# A minibinder against the exposed β-strand of a D15 domain protein

## The target surface

The binder covered an exposed β-strand of the target, together with parts of the neighbouring strands and nearby loops. The target was a bacterial surface antigen (D15) domain-containing protein from flowering plants (Mesangiospermae), possibly a single domain of it. All structures and effects on binding described here came from computation, not experiment.

Target sequence: MVVLKQESRFAKADDCSFSKLGLQIEQGIPVLSKWLIFNRFKFVASKGLKLGPAFLLTSLTGGSIVGDMAPYQAFAIGGLGSIRGYGEGAVGSGRSCLVVNSELTFPLNKVLEGATFMDCGTDLGSGNYVPGNPALRQGKPGSGVGFGYGLRLKSRLAHFQIDCAINALQQRTVYFGISNVVT

Starting minibinder, 69 residues: ELSVNAEMDEDTSPKTKIKGIALMFDAFEAVKNGNFDPSKYDHVDIDDDDHATIYQKDGDGDFIIRIHR

A model of the two together, with the target as the first chain:
């Protein structure tokens, strides 16, 4: 199977806001008769607003797969970067997804920021259409909501974060993160 | 450009949380230094060139650690 991947990114910013759009397309091309034929599309659209000392960031993530697909290509919903408060992929895993993330950050001091957030999403009922592995869908709600709070520590060498989230089933998850500073 | 994240249940014991955070730091340093060895972990899914997920069972807790480049 030959897989062609294309990715495009667009951004616009001014004094008090920015907008960002990311697009990803993957195509499976059968050179031999048993190979998979598929198109996988994903987008992320984000809007950020400065509200005095606080910053509001809202993101919309969507995706769809048309054609034959392997189970690992499904859109997993749940976990950090998806719906906080759930385990990775615990909300759903399907041919389509739609996820909204909204987060408000505010300074607590020179190096520490607080955050509050709300995440929600759905596999749009597409979990039943993932071929070859029905267990990927088994026991998952297909939609979910999570909210919580966190801390962001920004140093000159690394960024750290801690998130504490609760989901619609009152399950609680803690996330820790580290990233290096991008120059 | 490199980020590593650990996920665990909130009611996980403090000892288990510390182990998960230590594993997260070890994975971060290993990837940063080019010394990442997937065989040191219980299970690693490599999704593409830029993403990997570590599933680790350690004592009385499970950790999911995600690596993004």

The binder's first strand ran antiparallel to the target strand, with backbone hydrogen bonds from binder Leu2, Val4, Ala6, Met8 and Glu10 to target Asn180, Ile178, Phe176, Val174 and Arg172, respectively. From the binder's helix, Ile21, Met24, Phe25 and Phe28 covered a largely hydrophobic patch around target Phe160, Phe176 and Ile178.

A script chose the substitutions, all in the binder. Each variant was built on and compared with the working design, the highest-ranked sequence up to that point.

## The paired strand and the helix

Glu7→Asn, Met8→Glu, Ile21→Ala and Arg66→Pro together were predicted to impair binding severely. Binder Glu7 had rested on target Thr173 and Tyr175, and Met8 and Ile21 on target Phe176, but the variant could not be placed reliably. A new charge and a smaller side chain beside that aromatic ring, or a proline in the binder's fourth strand, could each have been responsible.

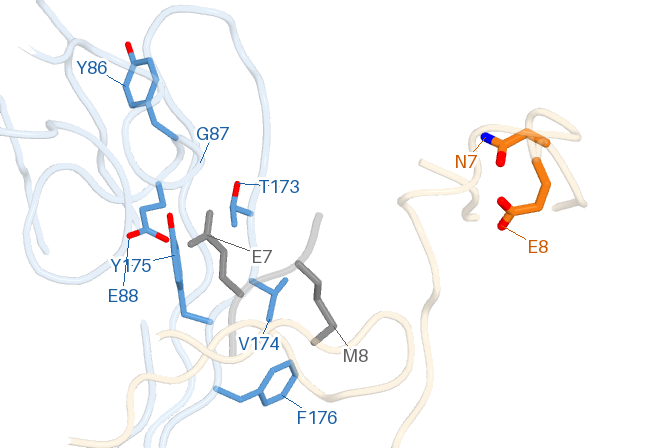
Glu7→Asn and Met8→Glu, overlaid on the earlier pose near target Thr173, Tyr175 and Phe176, with old side chains gray, new ones orange and target residues blue. These views use one predicted model apiece and draw its polar contacts as dashes; the text follows the consensus of the predictions, so the two can differ.

Met24→Phe, in the helix, ranked lower. The methionine had lain across target Phe176, Gly177 and Ile178, and no dependable pose emerged with phenylalanine. Both side chains are hydrophobic, so the rigid ring probably fitted this space less well than the flexible chain.

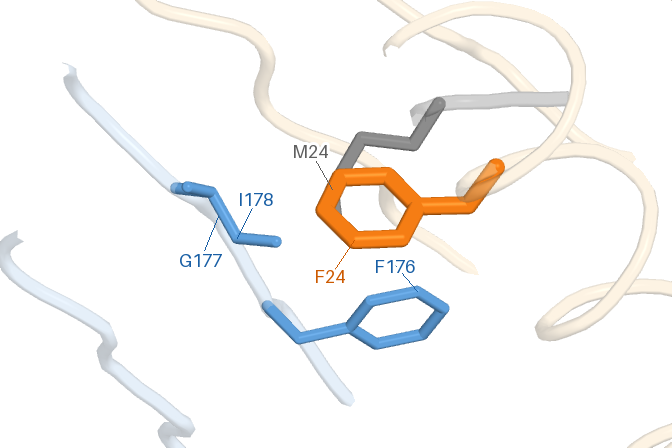
Met24→Phe beside target Phe176, Gly177 and Ile178.

With Asn5→Asp, Glu10→Ser, Ile21→Leu and Met24→Phe, the modelled interaction became much weaker, and its geometry was uncertain. Serine could not retain the salt bridge from binder Glu10 to target Arg172, while aspartate put a charge where Asn5 had met target Leu80 and Gly177. These changes, or the reshaped side chain at position 21, may have added to the cost of Met24→Phe.

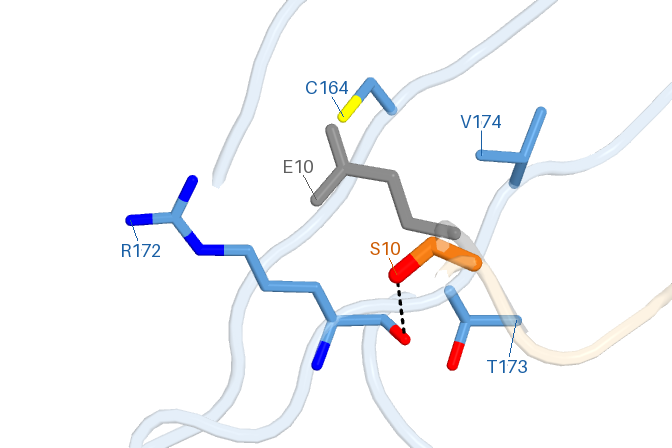
Glu10→Ser with target Cys164, Arg172, Thr173 and Val174.

## The fourth strand and the helix face

Ile64→Val, in the fourth strand, left predicted binding essentially unchanged and was not retained. The isoleucine had only grazed target Glu88, and the shorter valine made no consistent contact, suggesting that little depended on this side chain reaching the target.

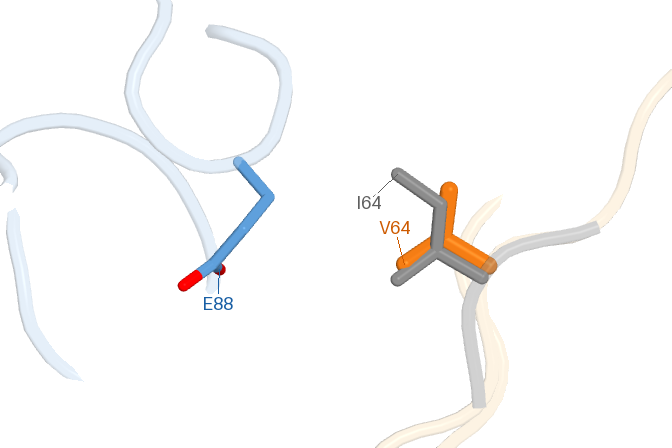
Ile64→Val near target Glu88.

The predicted effect of Met24→Ser was strongly negative. No reliable complex was obtained, and a small polar residue would be unlikely to cover target Phe176, Gly177 and Ile178 as methionine had. Taken with the phenylalanine result, this suggested that the position needed both hydrophobic bulk and an adaptable shape.

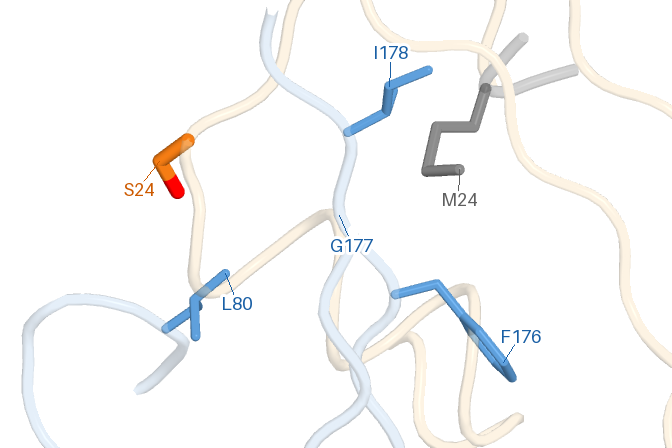
Met24→Ser, superimposed on the earlier pose, with target Leu80, Phe176, Gly177 and Ile178.

Arg66→His was predicted to improve binding and entered the working design. From the fourth strand, arginine had made only glancing contact with target loop residues Leu80 and Glu88, whereas histidine settled against both. A compact ring apparently suited this site better than a long cationic chain, despite the nearby negative charge.

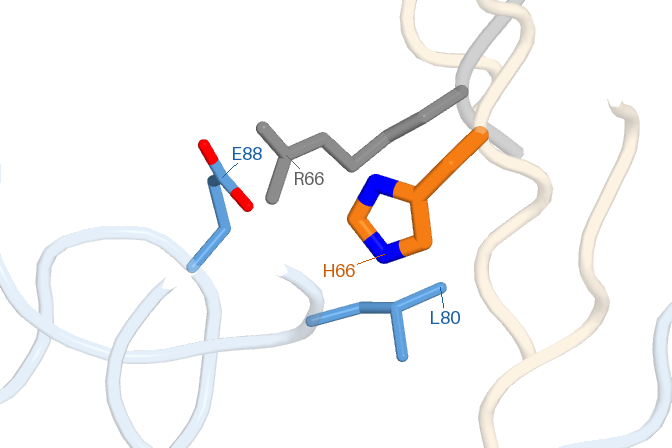
Arg66→His with target Leu80 and Glu88.

## The amino terminus and the flanks of the paired strand

Glu1→Ile ranked about level with the working design and was not adopted. The glutamate had brushed target Asn180 and Val182, and isoleucine lay just as loosely by target Ser179 and Asn180, consistent with a terminal position that contributed little.

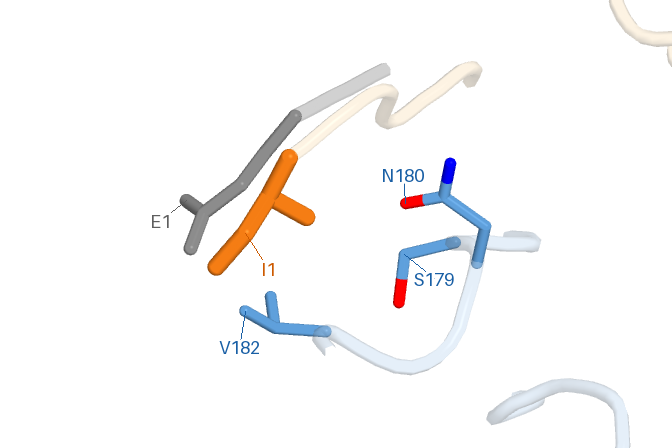
Glu1→Ile near target Ser179, Asn180 and Val182.

The combination of Glu7→Lys, Glu10→Asp, Ile21→Lys and Phe28→Gln was expected to hurt binding greatly, and it gave no trustworthy pose. Binder Ile21 had covered target Phe176, and Phe28 had spanned target Ile178 to Asn180. Charged or polar replacements plausibly spoiled that hydrophobic face, although their effects could not be separated from the charge reversal at position 7 or the shorter acid facing target Arg172.

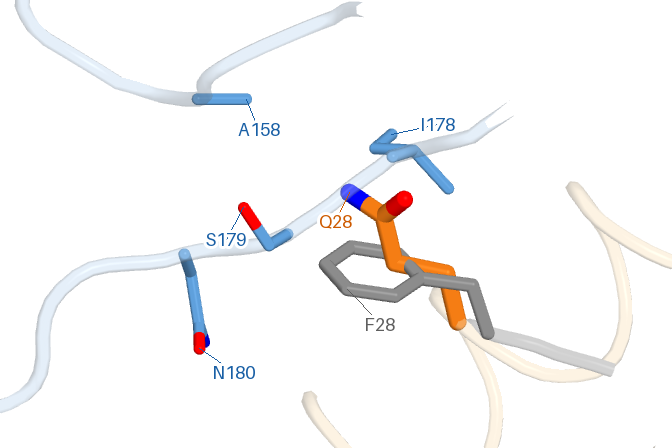
Phe28→Gln, overlaid on the earlier pose, with target Ala158, Ile178, Ser179 and Asn180.

A variant carrying Asn5→Trp, Glu7→Met, Asp9→Thr and Phe28→Ile ranked far lower. Its position on the target was unresolved, so contacts could not identify the cause. Tryptophan may have crowded the space by target Leu80 and Gly177, and isoleucine may have covered target Ile178 to Asn180 less fully than phenylalanine.

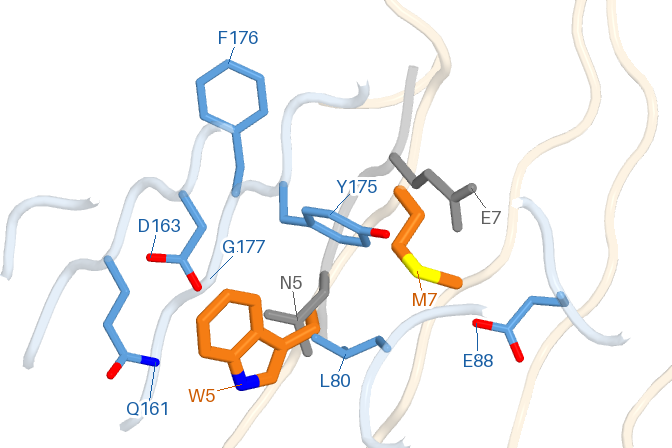
Glu7→Met and Asn5→Trp among target Leu80, Glu88, Gln161, Tyr175 and Gly177.

Leu2→Ser, at the start of the first strand, made the modelled interaction much weaker. The backbone hydrogen bond to target Asn180 persisted, although binder His66 lost its packing against target Leu80. The local contacts did not explain so large an effect; leucine may have helped to hold the binder's own fold in position.

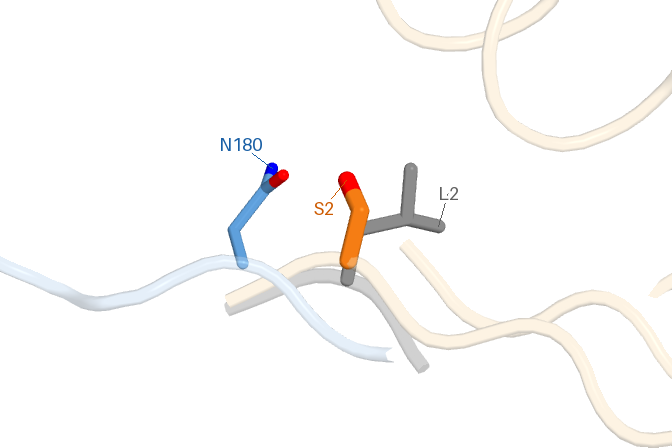
Leu2→Ser beside target Asn180.

For Glu7→Lys, Glu10→Leu, Phe28→Tyr and Lys32→Leu, the predicted effect was strongly negative. Binder Leu10 kept the backbone hydrogen bond to target Arg172 but lost the salt bridge, as well as packing against target Val174, which binder Met8 now supplied. Lys7 and Tyr28 retained their predecessors' packing, Tyr28 added a hydrogen bond to the backbone of target Asn180, and Leu32 remained peripheral. The missing salt bridge was a plausible cause, though it was not tested alone.

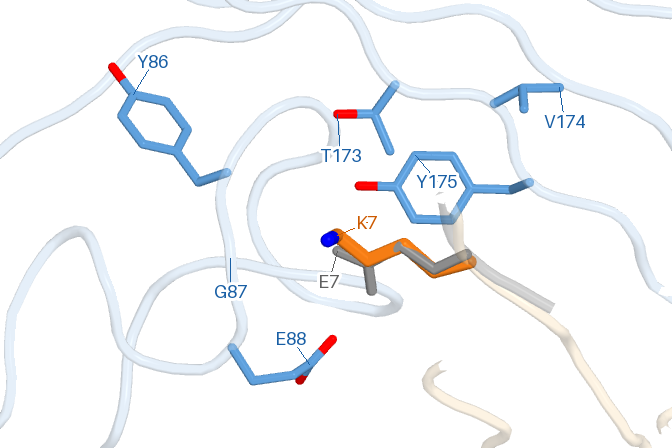
Glu7→Lys with target Tyr86, Glu88, Thr173 and Tyr175.

Met8→Tyr was predicted to impair binding substantially. Tyrosine preserved both the backbone hydrogen bond to target Val174 and the contact with target Phe176. Elsewhere, binder Asn5 gained a hydrogen bond to target Gln161, and binder Glu10 no longer lay against target Val174. These modest shifts did not account for the result, although the ring may have been harder to accommodate than methionine.

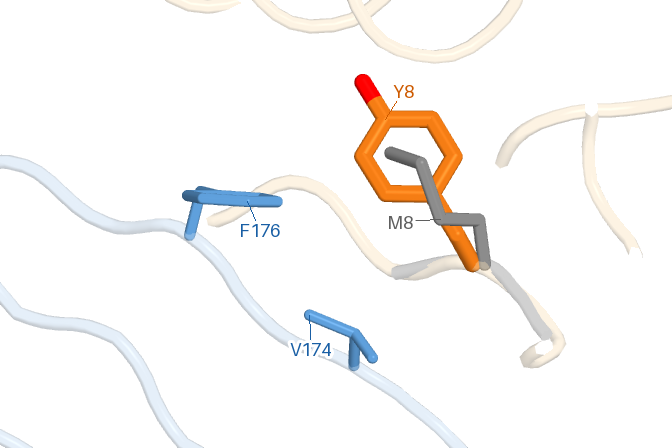
Met8→Tyr beside target Val174 and Phe176.

Together, Leu2→His, Ser3→Tyr, Val4→Leu and Phe25→Tyr ranked far lower, with no well-defined binding mode. Binder Leu2 and Val4 had paired with target Asn180 and Ile178, and Phe25 had rested on target Phe160 and Ile178. Possible causes included losing Leu2, replacing a strand-favoring valine, and bringing a hydroxyl into a hydrophobic contact.

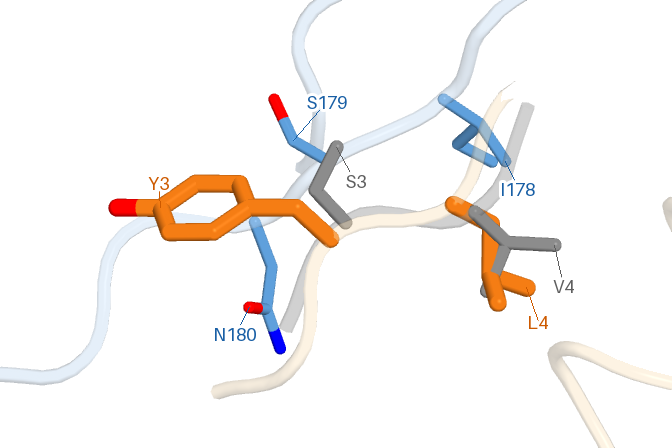
Ser3→Tyr and Val4→Leu, superimposed on the earlier pose, with target Ile178, Ser179 and Asn180.

## The first strand and the loop at the rim

Glu1→His, Ser3→His, Asp9→Pro and Asp49→Pro were jointly expected to help binding greatly, and all four passed into the working design. Where Ser3 had scarcely reached the target, His3 formed hydrogen bonds to target Ser179 and the backbone of target Ile178. His1 and Pro9 remained marginal contacts, and Pro49, in a loop, came just within reach of target Tyr72.

The wider interface also shifted. Binder Lys17 and Asp48 gained packing against target Phe176 and Tyr72, respectively, and binder His51 formed a hydrogen bond to target Glu88. Binder Asn5, Glu7 and Glu10 lost their respective packing against target Gly177, Thr173 and Val174. His3 offered the most direct explanation, but stiffening by the prolines or removal of negative charge could also have contributed, and no substitution was isolated.

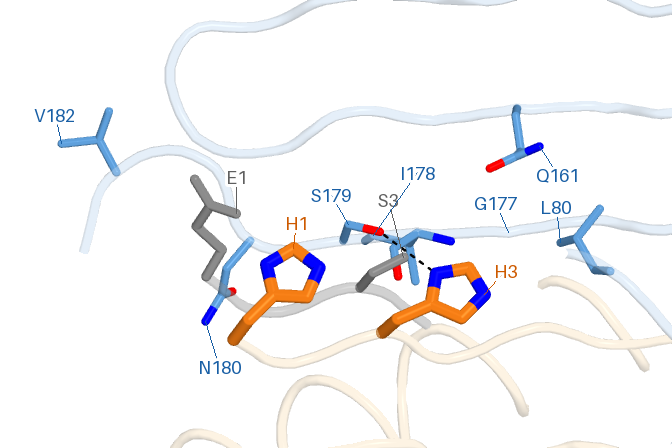
Ser3→His and Glu1→His with target Ile178, Ser179, Asn180 and Val182.

With His1→Gln, His3→Ile, Pro49→Trp and His66→Lys, the modelled interaction weakened sharply. Ile3 lay against target Ser179 but could not make histidine's side-chain hydrogen bonds, and the recently gained contacts of binder Lys17, Asp48 and His51 disappeared. New contacts did form: Gln1 met target Val182, Trp49 met the target's Glu7 and Gln24, and Lys66 made a salt bridge with target Glu88 and a hydrogen bond to the backbone of target Leu80. These apparently failed to offset the losses, or the possible repulsion as binder Glu7 came close to target Glu88.

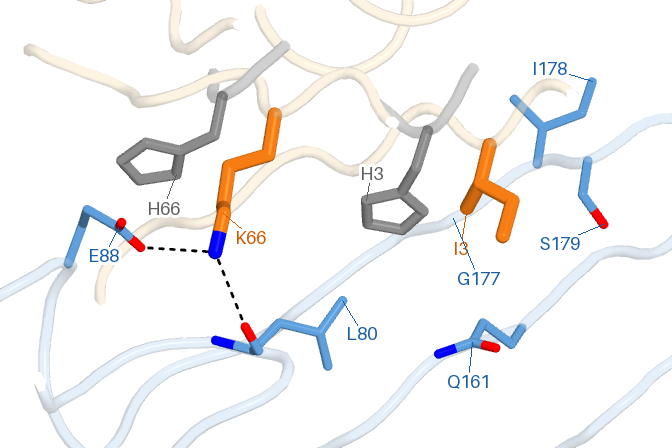
His3→Ile and His66→Lys with target Leu80, Glu88, Ile178 and Ser179.

Asn5→Leu, in the first strand, was expected to hurt binding considerably. Leucine kept the contact with target Leu80 and added one with target Gly177, while binder His3 and His66 gained packing against target Ser179 and Leu80, respectively. However, His3 lost its hydrogen bonds, and binder Lys17 came away from target Phe176. The extra packing may have displaced a more favorable polar arrangement.

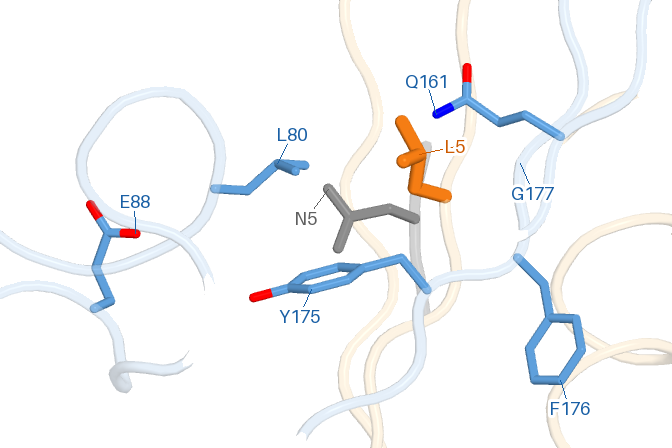
Asn5→Leu among target Leu80, Gln161, Phe176 and Gly177.

## The interface as a whole

The best design overall carried Glu1→His, Ser3→His, Asp9→Pro, Asp49→Pro and Arg66→His. It ranked far higher than the starting design, and its interface was predicted with confidence.

Final sequence: HLHVNAEMPEDTSPKTKIKGIALMFDAFEAVKNGNFDPSKYDHVDIDDPDHATIYQKDGDGDFIIHIHR

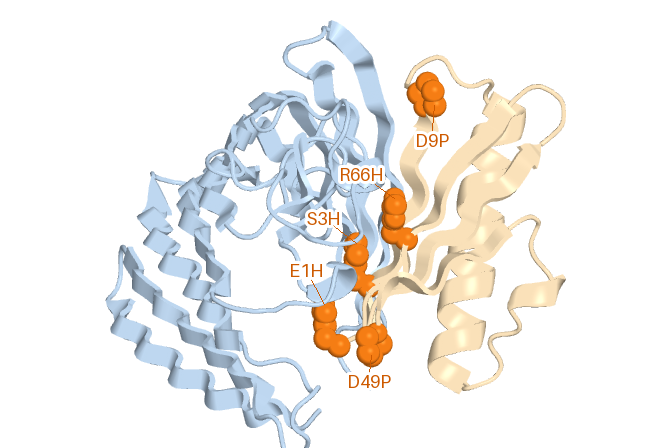
The final complex, with the target pale blue, the binder pale orange and side chains that differ from the start shown as orange spheres.

The predictions favored a binder that paired its backbone, through positions 2, 4, 6, 8 and 10, with the target strand from Arg172 to Asn180. Side chains along this strand mattered even when the pairing survived: single substitutions supported hydrophobic Leu2, polar Asn5 and flexible Met8. On the helix, the preferred face was hydrophobic, with Ile21, Met24, Phe25 and Phe28 covering target Phe160, Phe176 and Ile178. The evidence there was firmest for methionine at position 24.

Around this core, the predictions favored histidine at binder position 66, beside target Glu88, which also formed hydrogen bonds with binder His51 and His68 in the final model. Combined substitutions pointed less directly to a hydrogen-bonding histidine at position 3 and a glutamate at position 10 to pair with target Arg172. The predictions disfavored aromatic rings in place of Met8 or Met24, small or polar residues on the helix face, and added hydrophobic contact that came at the expense of hydrogen bonds or the salt bridge to target Arg172.